Biochemist: The target is the Fe-S assembly protein IscX: MSLFWDDTYEIAAALIQSHPEQDPLEVPFTTLHKWITELAEFDDDPNSASEAKLEAIQMAWYEEATG

The starting antibody Fv is: VH: EVQLVESGGGLVQPGGSLRLSCAASGFTISSAEMNWVRQAPGKGLEWVGEISLESVRGTTHYAESVKGRFTISRDDSKNSLYLQMNSLKTEDTAVYYCARAKFDYYGDGSLHYLMDPWGQGTTVTVSS VL: DIVMTQTPLSLSVTPGQPASISCKSSQSLLFLEDFSLLNWVLQKPGQSPQRLIYEASNRDSGVPDRFSGSGSGTDFTLKISRVEAEDVGVYYCMQGLGWPTFGQGTKLEIK

Predicted starting complex, target first:
């Protein structure tokens, strides 16, 4: 049940559950980064984010939330 | 070397429109999060809105005070940021700055949210 | 929105004396249990804003070491150990965790 930075779709699913009313594209990357590291299942190095990983997660979150 | 230059300010009547420009040099504007910040005469700084990186679809976000009236865009061929202001009100009177915000990691994994540089500002006066 | 509150709003200092400015946020700016997303910005008379301090305590390039930032979470302080004439202007704290918001500003004057 652990989540790591490369678990893009699993993190997106967790964000939908924890922030069901949030428009994913209205979230600054600093806030997104913080929210991901605060997920109960998150078990990766909090400092190992990158713009590419955050972007992929945000887009996956957007696609799951709208589709 | 990195520089931002605003232009397009002026006098406009309430209900009017104005478009501000911000020309960037020393970096590629589409690879950075770009912001507009304003300062009313004798007042503090107020964030107006931003446009995200092109890689994150270039989405825009606005302060509640301007939402629905202002539109941020960029033109990559001119390396420029724009603020289209419609339905202007007297409380929109301010100096308008563009500023780069950078989502930056150093080799040690550190994250730095930077608002640097700032432009020189362009003045908008909304008056009858 | 994250509300930033500065005190004092105005400060008059004899040259060579210290100055201290407080900034409080309505919610914690602590990021990754490591550092706070708090910047200090100076606007000198007739100039655009310029960054002084990032991550609460790190001086930007070219900022004299008489400036120091401290604090974490919700309470932050900017100190100038020995105020000089070039230090006059308005000092703002700004948070970078959410959409940016600024303190009201602290005007520093020489008396």
């Amino acid at each position: 049940m652990s989540l790591f930075w490369d678990d893009t779709y699993e993190i997106a699913a967790a964000l939908i559950q924890s922030h069901p009313e949030q428009d994913p594209l209205e979230v600054p990357f600093t806030t997104l980064h913080k929210w991901i590291t605060e997920l109960a299942e998150f078990d990766d190095d909090p400092n190992s984010a990158s713009e590419a990983k955050l972007e992929a997660i945000q887009m996956a979150w957007y696609e799951e939330a709208t589709g | 070397e990195v520089q931002l230059v605003e232009s397009g300010g002026g006098l406009v009547q309430p209900g009017g429109s104005l478009r501000l420009s911000c020309a960037a040099s020393g970096f590629t504007i589409s690879s950075a999060e770009m912001n507009w910040v304003r300062q009313a005469p004798g007042k503090g700084l107020e964030w107006v809105g931003e446009i995200s990186l092109e890689s994150v679809r270039g989405t825009t976000h606005y302060a509640e005070s301007v939402k629905g009236r202002f539109t941020i865009s960029r033109d990559d061929s001119k390396n420029s940021l724009y603020l289209q202001m419609n339905s202007l009100k007297t409380e929109d009177t301010a100096v308008y700055y563009c500023a780069r915000a950078k989502f930056d990691y150093y080799g040690d994994g550190s994250l730095h949210y930077l608002m640097d540089p700032w432009g020189q500002g362009t003045t908008v006066t909304v008056s009858s | 929105d994250i509300v930033m509150t500065q005190t004092p709003l105005s400060l008059s200092v004899t040259p060579g004396q210290p100055a201290s400015i407080s900034c409080k946020s309505s919610q914690s700016l602590l990021f990754l249990e490591d550092f706070s997303l708090l910047n200090w910005v100076l606007q000198k008379p007739g100039q655009s804003p310029q960054r002084l301090i990032y991550e609460a305590s790190n001086r930007d390039s070219g900022v004299p070491d008489r400036f120091s930032g401290s604090g974490s979470g919700t309470d932050f302080t900017l100190k100038i150990s020995r105020v000089e004439a070039e230090d006059v202007g308005v000092y703002y704290c700004m948070q970078g965790l959410g959409w940016p918001t600024f303190g009201q500003g602290t005007k520093l004057e020489i008396k």

Structural biologist: All structures and outcomes here are computed predictions, not measurements.

Biochemist: Numbering each chain sequentially, with H: for heavy, L: for light and no prefix for the target, what does H:serine 52 to arginine do?

Structural biologist: Predicted affinity rises. H:Ser52, in CDR-H2, has no stable contact, whereas arginine lies against Phe29, forms a salt bridge with Glu55 and hydrogen-bonds to Gln58. Its reach and charge seem to outweigh the loss of the H:Ser55 bond to Glu55 and of H:Arg57 packing against Met59 and Tyr62. The substitution is kept.

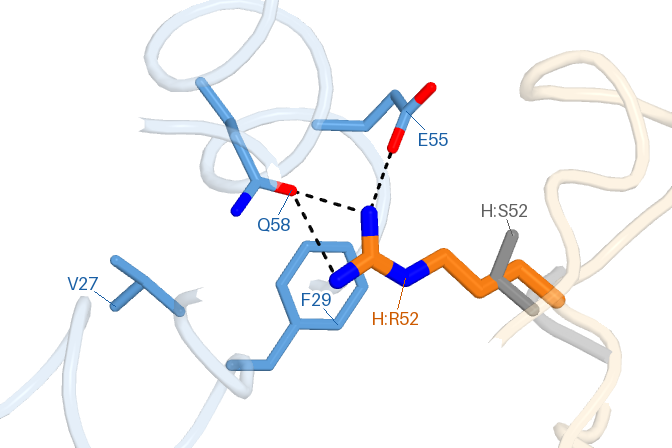
H:serine 52 to arginine, with the old binder laid onto the new pose, the old side chain gray, the new one orange, and target Val27, Phe29, Glu55 and Gln58 blue. The close-ups each come from a single predicted structure, whose polar contacts are dashed; some don't hold up in repeat predictions, and the text doesn't count them.

Biochemist: What about H:valine 56 to phenylalanine, in the same loop?

Structural biologist: Computed binding is about unchanged. Valine already touches Ala52 and Glu55, and the ring adds Glu51 to no evident benefit. Valine stays.

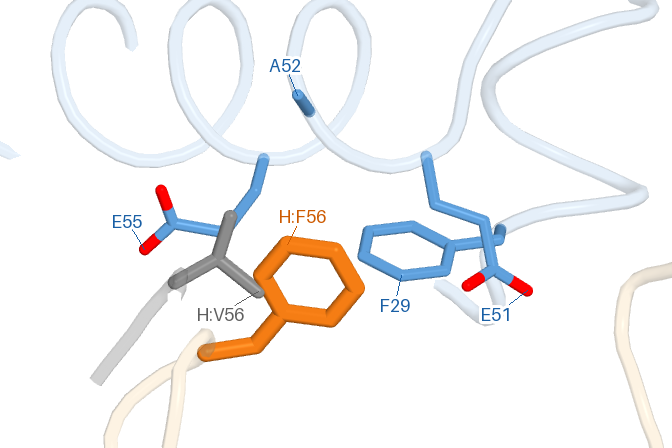
H:valine 56 to phenylalanine, beside target Phe29, Glu51, Ala52 and Glu55.

Biochemist: And H:threonine 59 to lysine?

Structural biologist: The predicted effect is negative. This CDR-H2 threonine only grazes Glu55, while lysine forms salt bridges with Asp23 and Glu26 and rests on Leu25. But H:Arg52 comes off Phe29, and L:Leu97 loses a bond between its backbone and that of Thr31. The new charge pairs may not repay those losses.

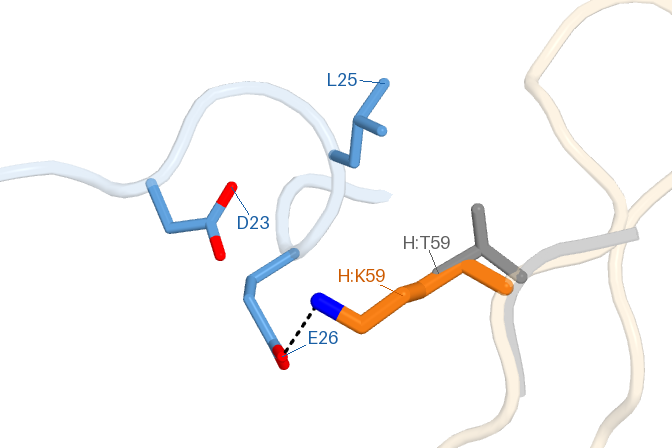
H:threonine 59 to lysine near target Asp23, Leu25 and Glu26, with the old binder overlaid on the new pose.

Biochemist: How does L:leucine 97 to isoleucine fare?

Structural biologist: This variant is a poorer predicted binder. In CDR-L3, leucine lies against Lys34 while its backbone hydrogen-bonds to Thr30 and Thr31. Isoleucine still bonds to both threonines, but loses the Lys34 packing and the backbone-to-backbone bond with Thr31. Branching closer to the main chain may spoil the fit.

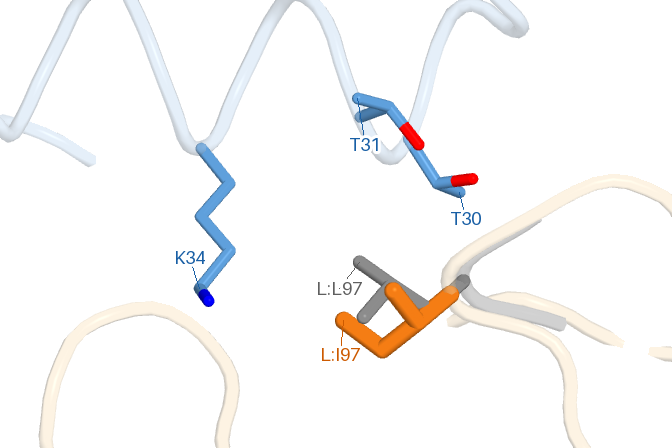
L:leucine 97 to isoleucine, with target Thr30, Thr31 and Lys34.

Biochemist: Suppose H:alanine 101 to valine comes with L:leucine 97 to phenylalanine?

Structural biologist: Computed binding goes down. Neither residue at H:101, in CDR-H3, makes a lasting contact. L:Phe97 keeps the Lys34 packing but also lacks the backbone-to-backbone bond with Thr31, so touching Lys34 may not be enough. Either substitution could be responsible, though.

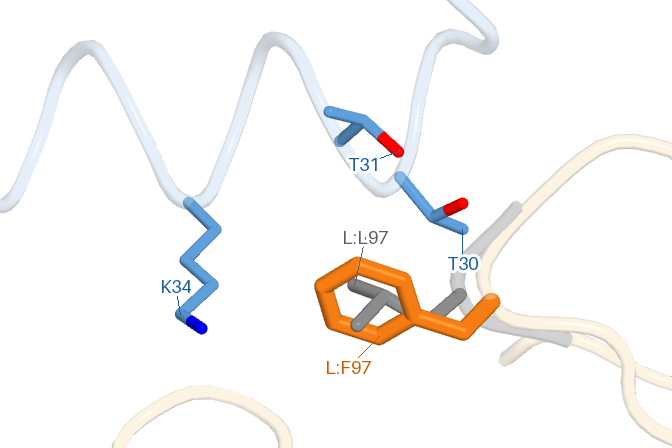
L:leucine 97 to phenylalanine, with target Thr30, Thr31 and Lys34.

Biochemist: What of H:glutamate 33 to alanine together with H:threonine 59 to lysine?

Structural biologist: Predicted affinity falls sharply. Alanine removes a CDR-H1 negative charge close to Glu51, which should ease repulsion. Yet H:Lys59 now only brushes Glu55, Gln58 and Met59, without salt bridges, and L:Trp99 loses contact with Val27. Removing that charge evidently does not rescue the lysine.

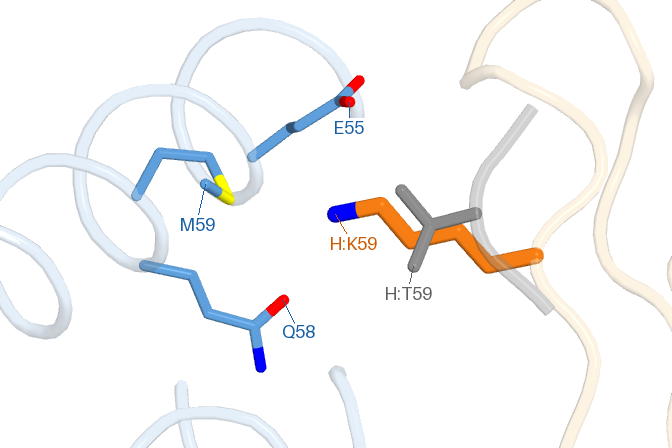
H:threonine 59 to lysine, near target Glu55, Gln58 and Met59.

Biochemist: And H:serine 31 to glycine with L:leucine 97 to alanine?

Structural biologist: The predicted effect is strongly negative. Position H:31, in CDR-H1, goes from no stable contact to grazing Glu51. L:Ala97 loses the same Lys34 packing and Thr31 bond as isoleucine did. The steeper drop could reflect alanine's small size or glycine's flexibility, and this variant cannot separate them.

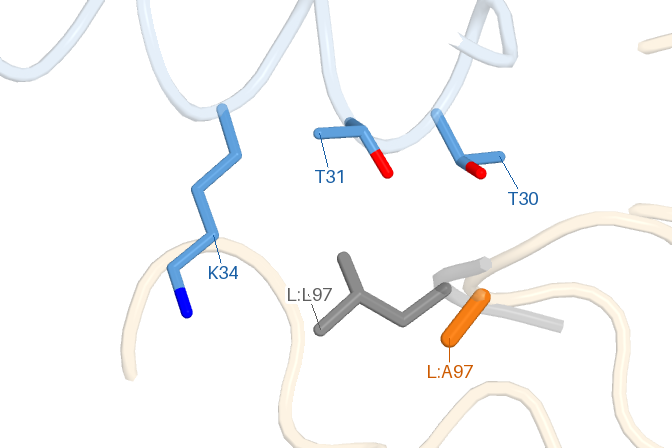
L:leucine 97 to alanine, with target Thr30, Thr31 and Lys34.

Biochemist: What happens with H:phenylalanine 103 to histidine?

Structural biologist: Predicted affinity falls. This CDR-H3 phenylalanine sits against Phe29 and Glu51. Histidine keeps Phe29 and trades Glu51 for Thr30, while H:Tyr105 gains a hydrogen bond to His33. A larger, less polar ring probably suits the surface around Phe29 better.

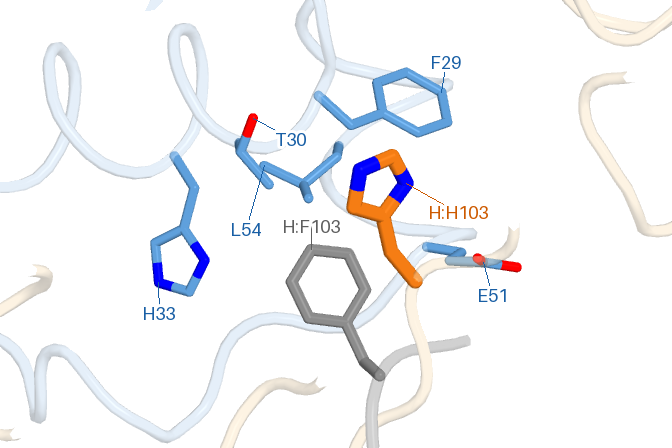
H:phenylalanine 103 to histidine, among target Phe29, Thr30, His33, Glu51 and Leu54.

Biochemist: How about H:arginine 57 to leucine plus L:phenylalanine 31 to tryptophan?

Structural biologist: That variant is a much better predicted binder. In CDR-H2, leucine settles against Glu55, which arginine hardly reached. In CDR-L1, tryptophan keeps phenylalanine's packing against His33 and Lys34 and adds hydrogen bonds to His33 and the Thr30 backbone. Its ring NH offers a donor that phenylalanine lacks. H:Glu33 is also no longer close to Glu51, although L:Leu32 loses Thr37. The credit cannot be divided, and both substitutions join H:Arg52 in the best design so far.

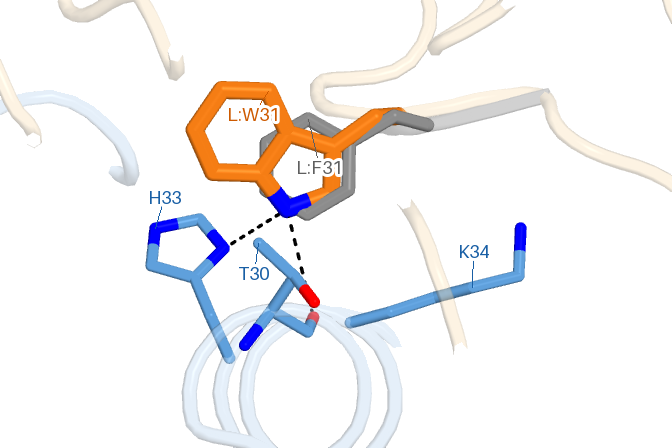
L:phenylalanine 31 to tryptophan, beside target Thr30, His33 and Lys34.

Biochemist: On that background, what does H:valine 56 to phenylalanine do?

Structural biologist: Computed binding goes down steeply. Valine now nestles against Phe29, Glu51 and Glu55. Phenylalanine keeps only Glu55 of these, meeting Leu25, Gln58 and Met59 instead. The same substitution was neutral earlier, so the revised interface appears to have less room for the ring.

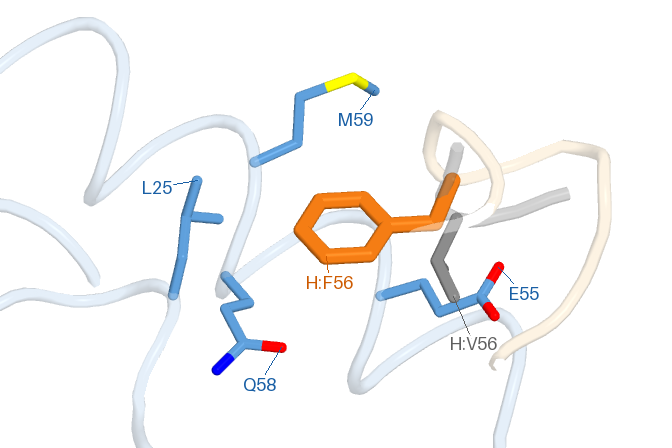
H:valine 56 to phenylalanine near target Leu25, Glu55, Gln58 and Met59, with the old binder overlaid on the new pose.

Biochemist: What about H:phenylalanine 103 to proline with H:tyrosine 105 to methionine?

Structural biologist: Predicted affinity falls a long way. Proline gives up phenylalanine's contacts with Phe29, Thr30 and Glu51. Methionine touches His33, whereas tyrosine lay against Asn47 and bonded to its backbone. H:Leu111 also loses Asn47, and H:Val56 loses Phe29. Despite some new contacts, the pair seems to undo much of the CDR-H3 grip.

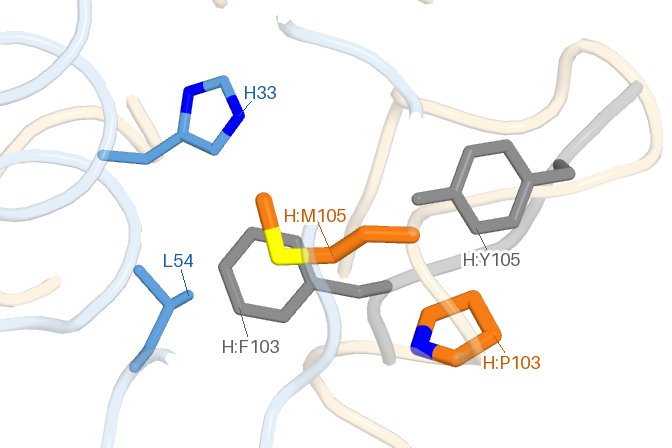
H:phenylalanine 103 to proline and H:tyrosine 105 to methionine near target His33 and Leu54, with the old binder overlaid on the new pose.

Biochemist: And L:leucine 97 to asparagine?

Structural biologist: It is a far poorer predicted binder. No reliable pose emerges, so I cannot describe the new contacts. Leucine rests against Thr30 and Lys34 in the best design so far, and a polar amide may replace that packing badly.

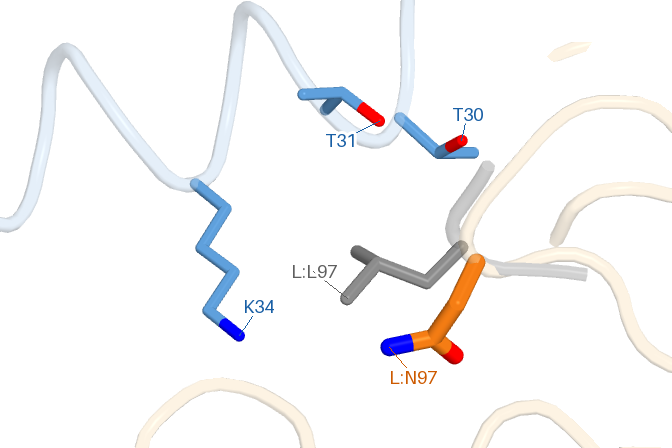
L:leucine 97 to asparagine, with target Thr30, Thr31 and Lys34.

Biochemist: What follows from H:leucine 111 to histidine?

Structural biologist: The predicted effect is large and negative. This CDR-H3 leucine touches Asn47 and hydrogen-bonds to it through its own backbone, while histidine holds no steady contact. Salt bridges appear from H:Arg52 to Glu55 and from H:Lys67 to Glu26, but H:Val56 and H:Phe103 both leave Phe29. Again, charge pairs seem a poor exchange for that packing.

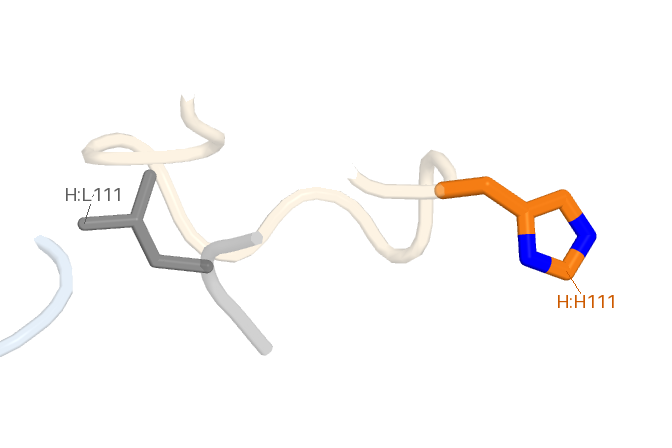
H:leucine 111 to histidine, with the old binder overlaid on the new pose and no target residue near enough to draw.

Biochemist: How does L:leucine 97 to serine compare with the best design so far?

Structural biologist: Computed binding goes down heavily. The pose is too uncertain to read contacts from. Serine is small and polar, so it presumably cannot supply leucine's packing against Thr30 and Lys34.

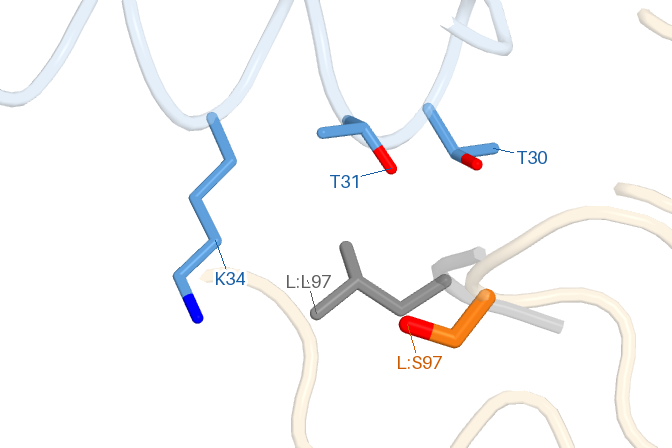
L:leucine 97 to serine, with target Thr30, Thr31 and Lys34.

Biochemist: And L:tryptophan 99 to tyrosine?

Structural biologist: Predicted affinity falls. This CDR-L3 tryptophan spans Glu26, Val27 and Pro28 in a target loop, whereas tyrosine reaches only Pro28. A single ring probably covers too little of that stretch.

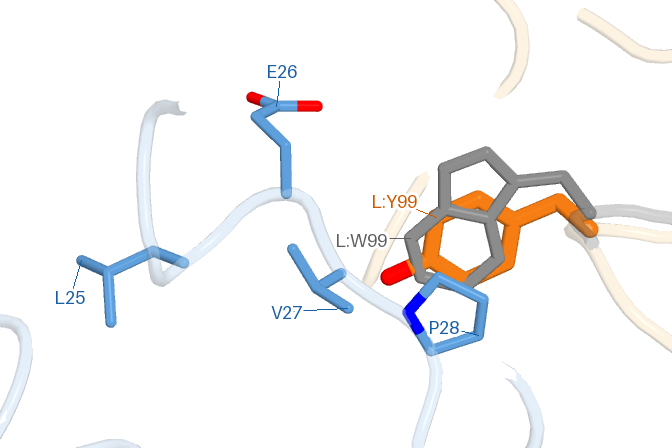
L:tryptophan 99 to tyrosine, beside target Leu25, Glu26, Val27 and Pro28.

Biochemist: What does H:arginine 52 to leucine do?

Structural biologist: It makes a much poorer predicted binder. Arginine here lies against Phe29 and hydrogen-bonds to Gln58 and the Val27 backbone. Leucine retains only the packing. H:Val56 also loses Phe29, and H:Tyr105 and H:Leu111 lose their bonds to Asn47. That suggests arginine's polar tip helps position the whole heavy chain.

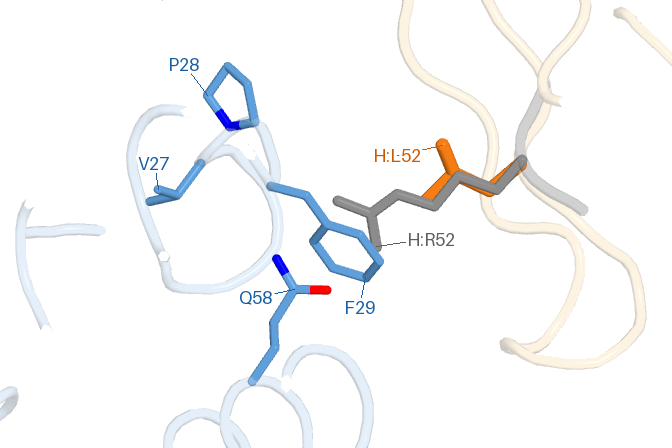
H:arginine 52 to leucine, among target Val27, Pro28, Phe29 and Gln58.

Biochemist: What about L:leucine 32 to isoleucine?

Structural biologist: Computed binding goes up, and the substitution is kept. Both isomers sit against His33 and Pro46 from CDR-L1, so the contacts do not explain the gain.

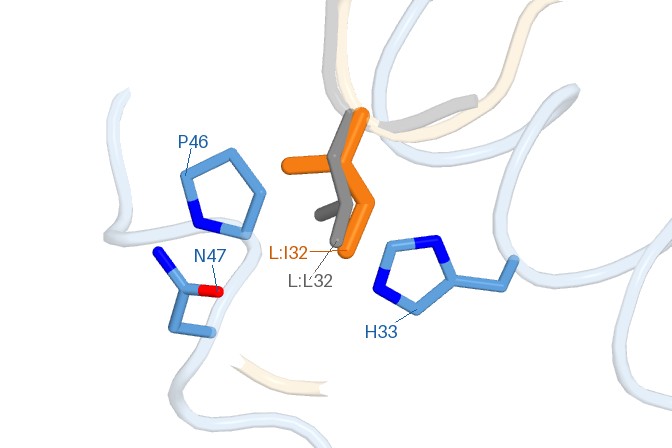
L:leucine 32 to isoleucine, beside target His33, Pro46 and Asn47.

Biochemist: Which design is best overall?

Structural biologist: The one carrying H:Arg52, H:Leu57, L:Trp31 and L:Ile32. It is a far better predicted binder than the start, with a confidently modelled interface. Its sequence is: VH: EVQLVESGGGLVQPGGSLRLSCAASGFTISSAEMNWVRQAPGKGLEWVGEIRLESVLGTTHYAESVKGRFTISRDDSKNSLYLQMNSLKTEDTAVYYCARAKFDYYGDGSLHYLMDPWGQGTTVTVSS VL: DIVMTQTPLSLSVTPGQPASISCKSSQSLLWIEDFSLLNWVLQKPGQSPQRLIYEASNRDSGVPDRFSGSGSGTDFTLKISRVEAEDVGVYYCMQGLGWPTFGQGTKLEIK

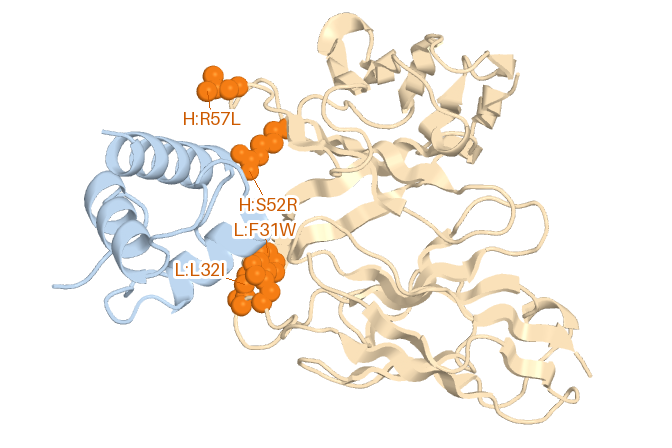
The whole final complex, with the target pale blue, the binder pale orange and side chains that differ from the start as orange spheres.

Biochemist: So what does IscX want from a binder?

Structural biologist: Around Phe29, the predictions favor nonpolar packing from a compact H:Val56 and an aromatic H:Phe103, with H:Arg52 supplying both reach and hydrogen bonds. Along the helix bearing Thr30, Thr31, His33 and Lys34, they favor leucine at L:97 with its backbone bonds intact, isoleucine at L:32, and a hydrogen-bonding tryptophan at L:31, though the tryptophan's evidence is shared with H:Leu57 against Glu55. The target's loops suit a broad L:Trp99 across Glu26 to Pro28, and H:Tyr105 and H:Leu111 packing and bonding at Asn47.

They disfavor reshaping L:97 or making it polar, shrinking L:99, histidine at H:103 or H:111, lysine at H:59, and a bulky H:56 once H:Leu57 and L:Trp31 are present. Added salt bridges do not raise predicted affinity in any variant that gives up packing against Phe29.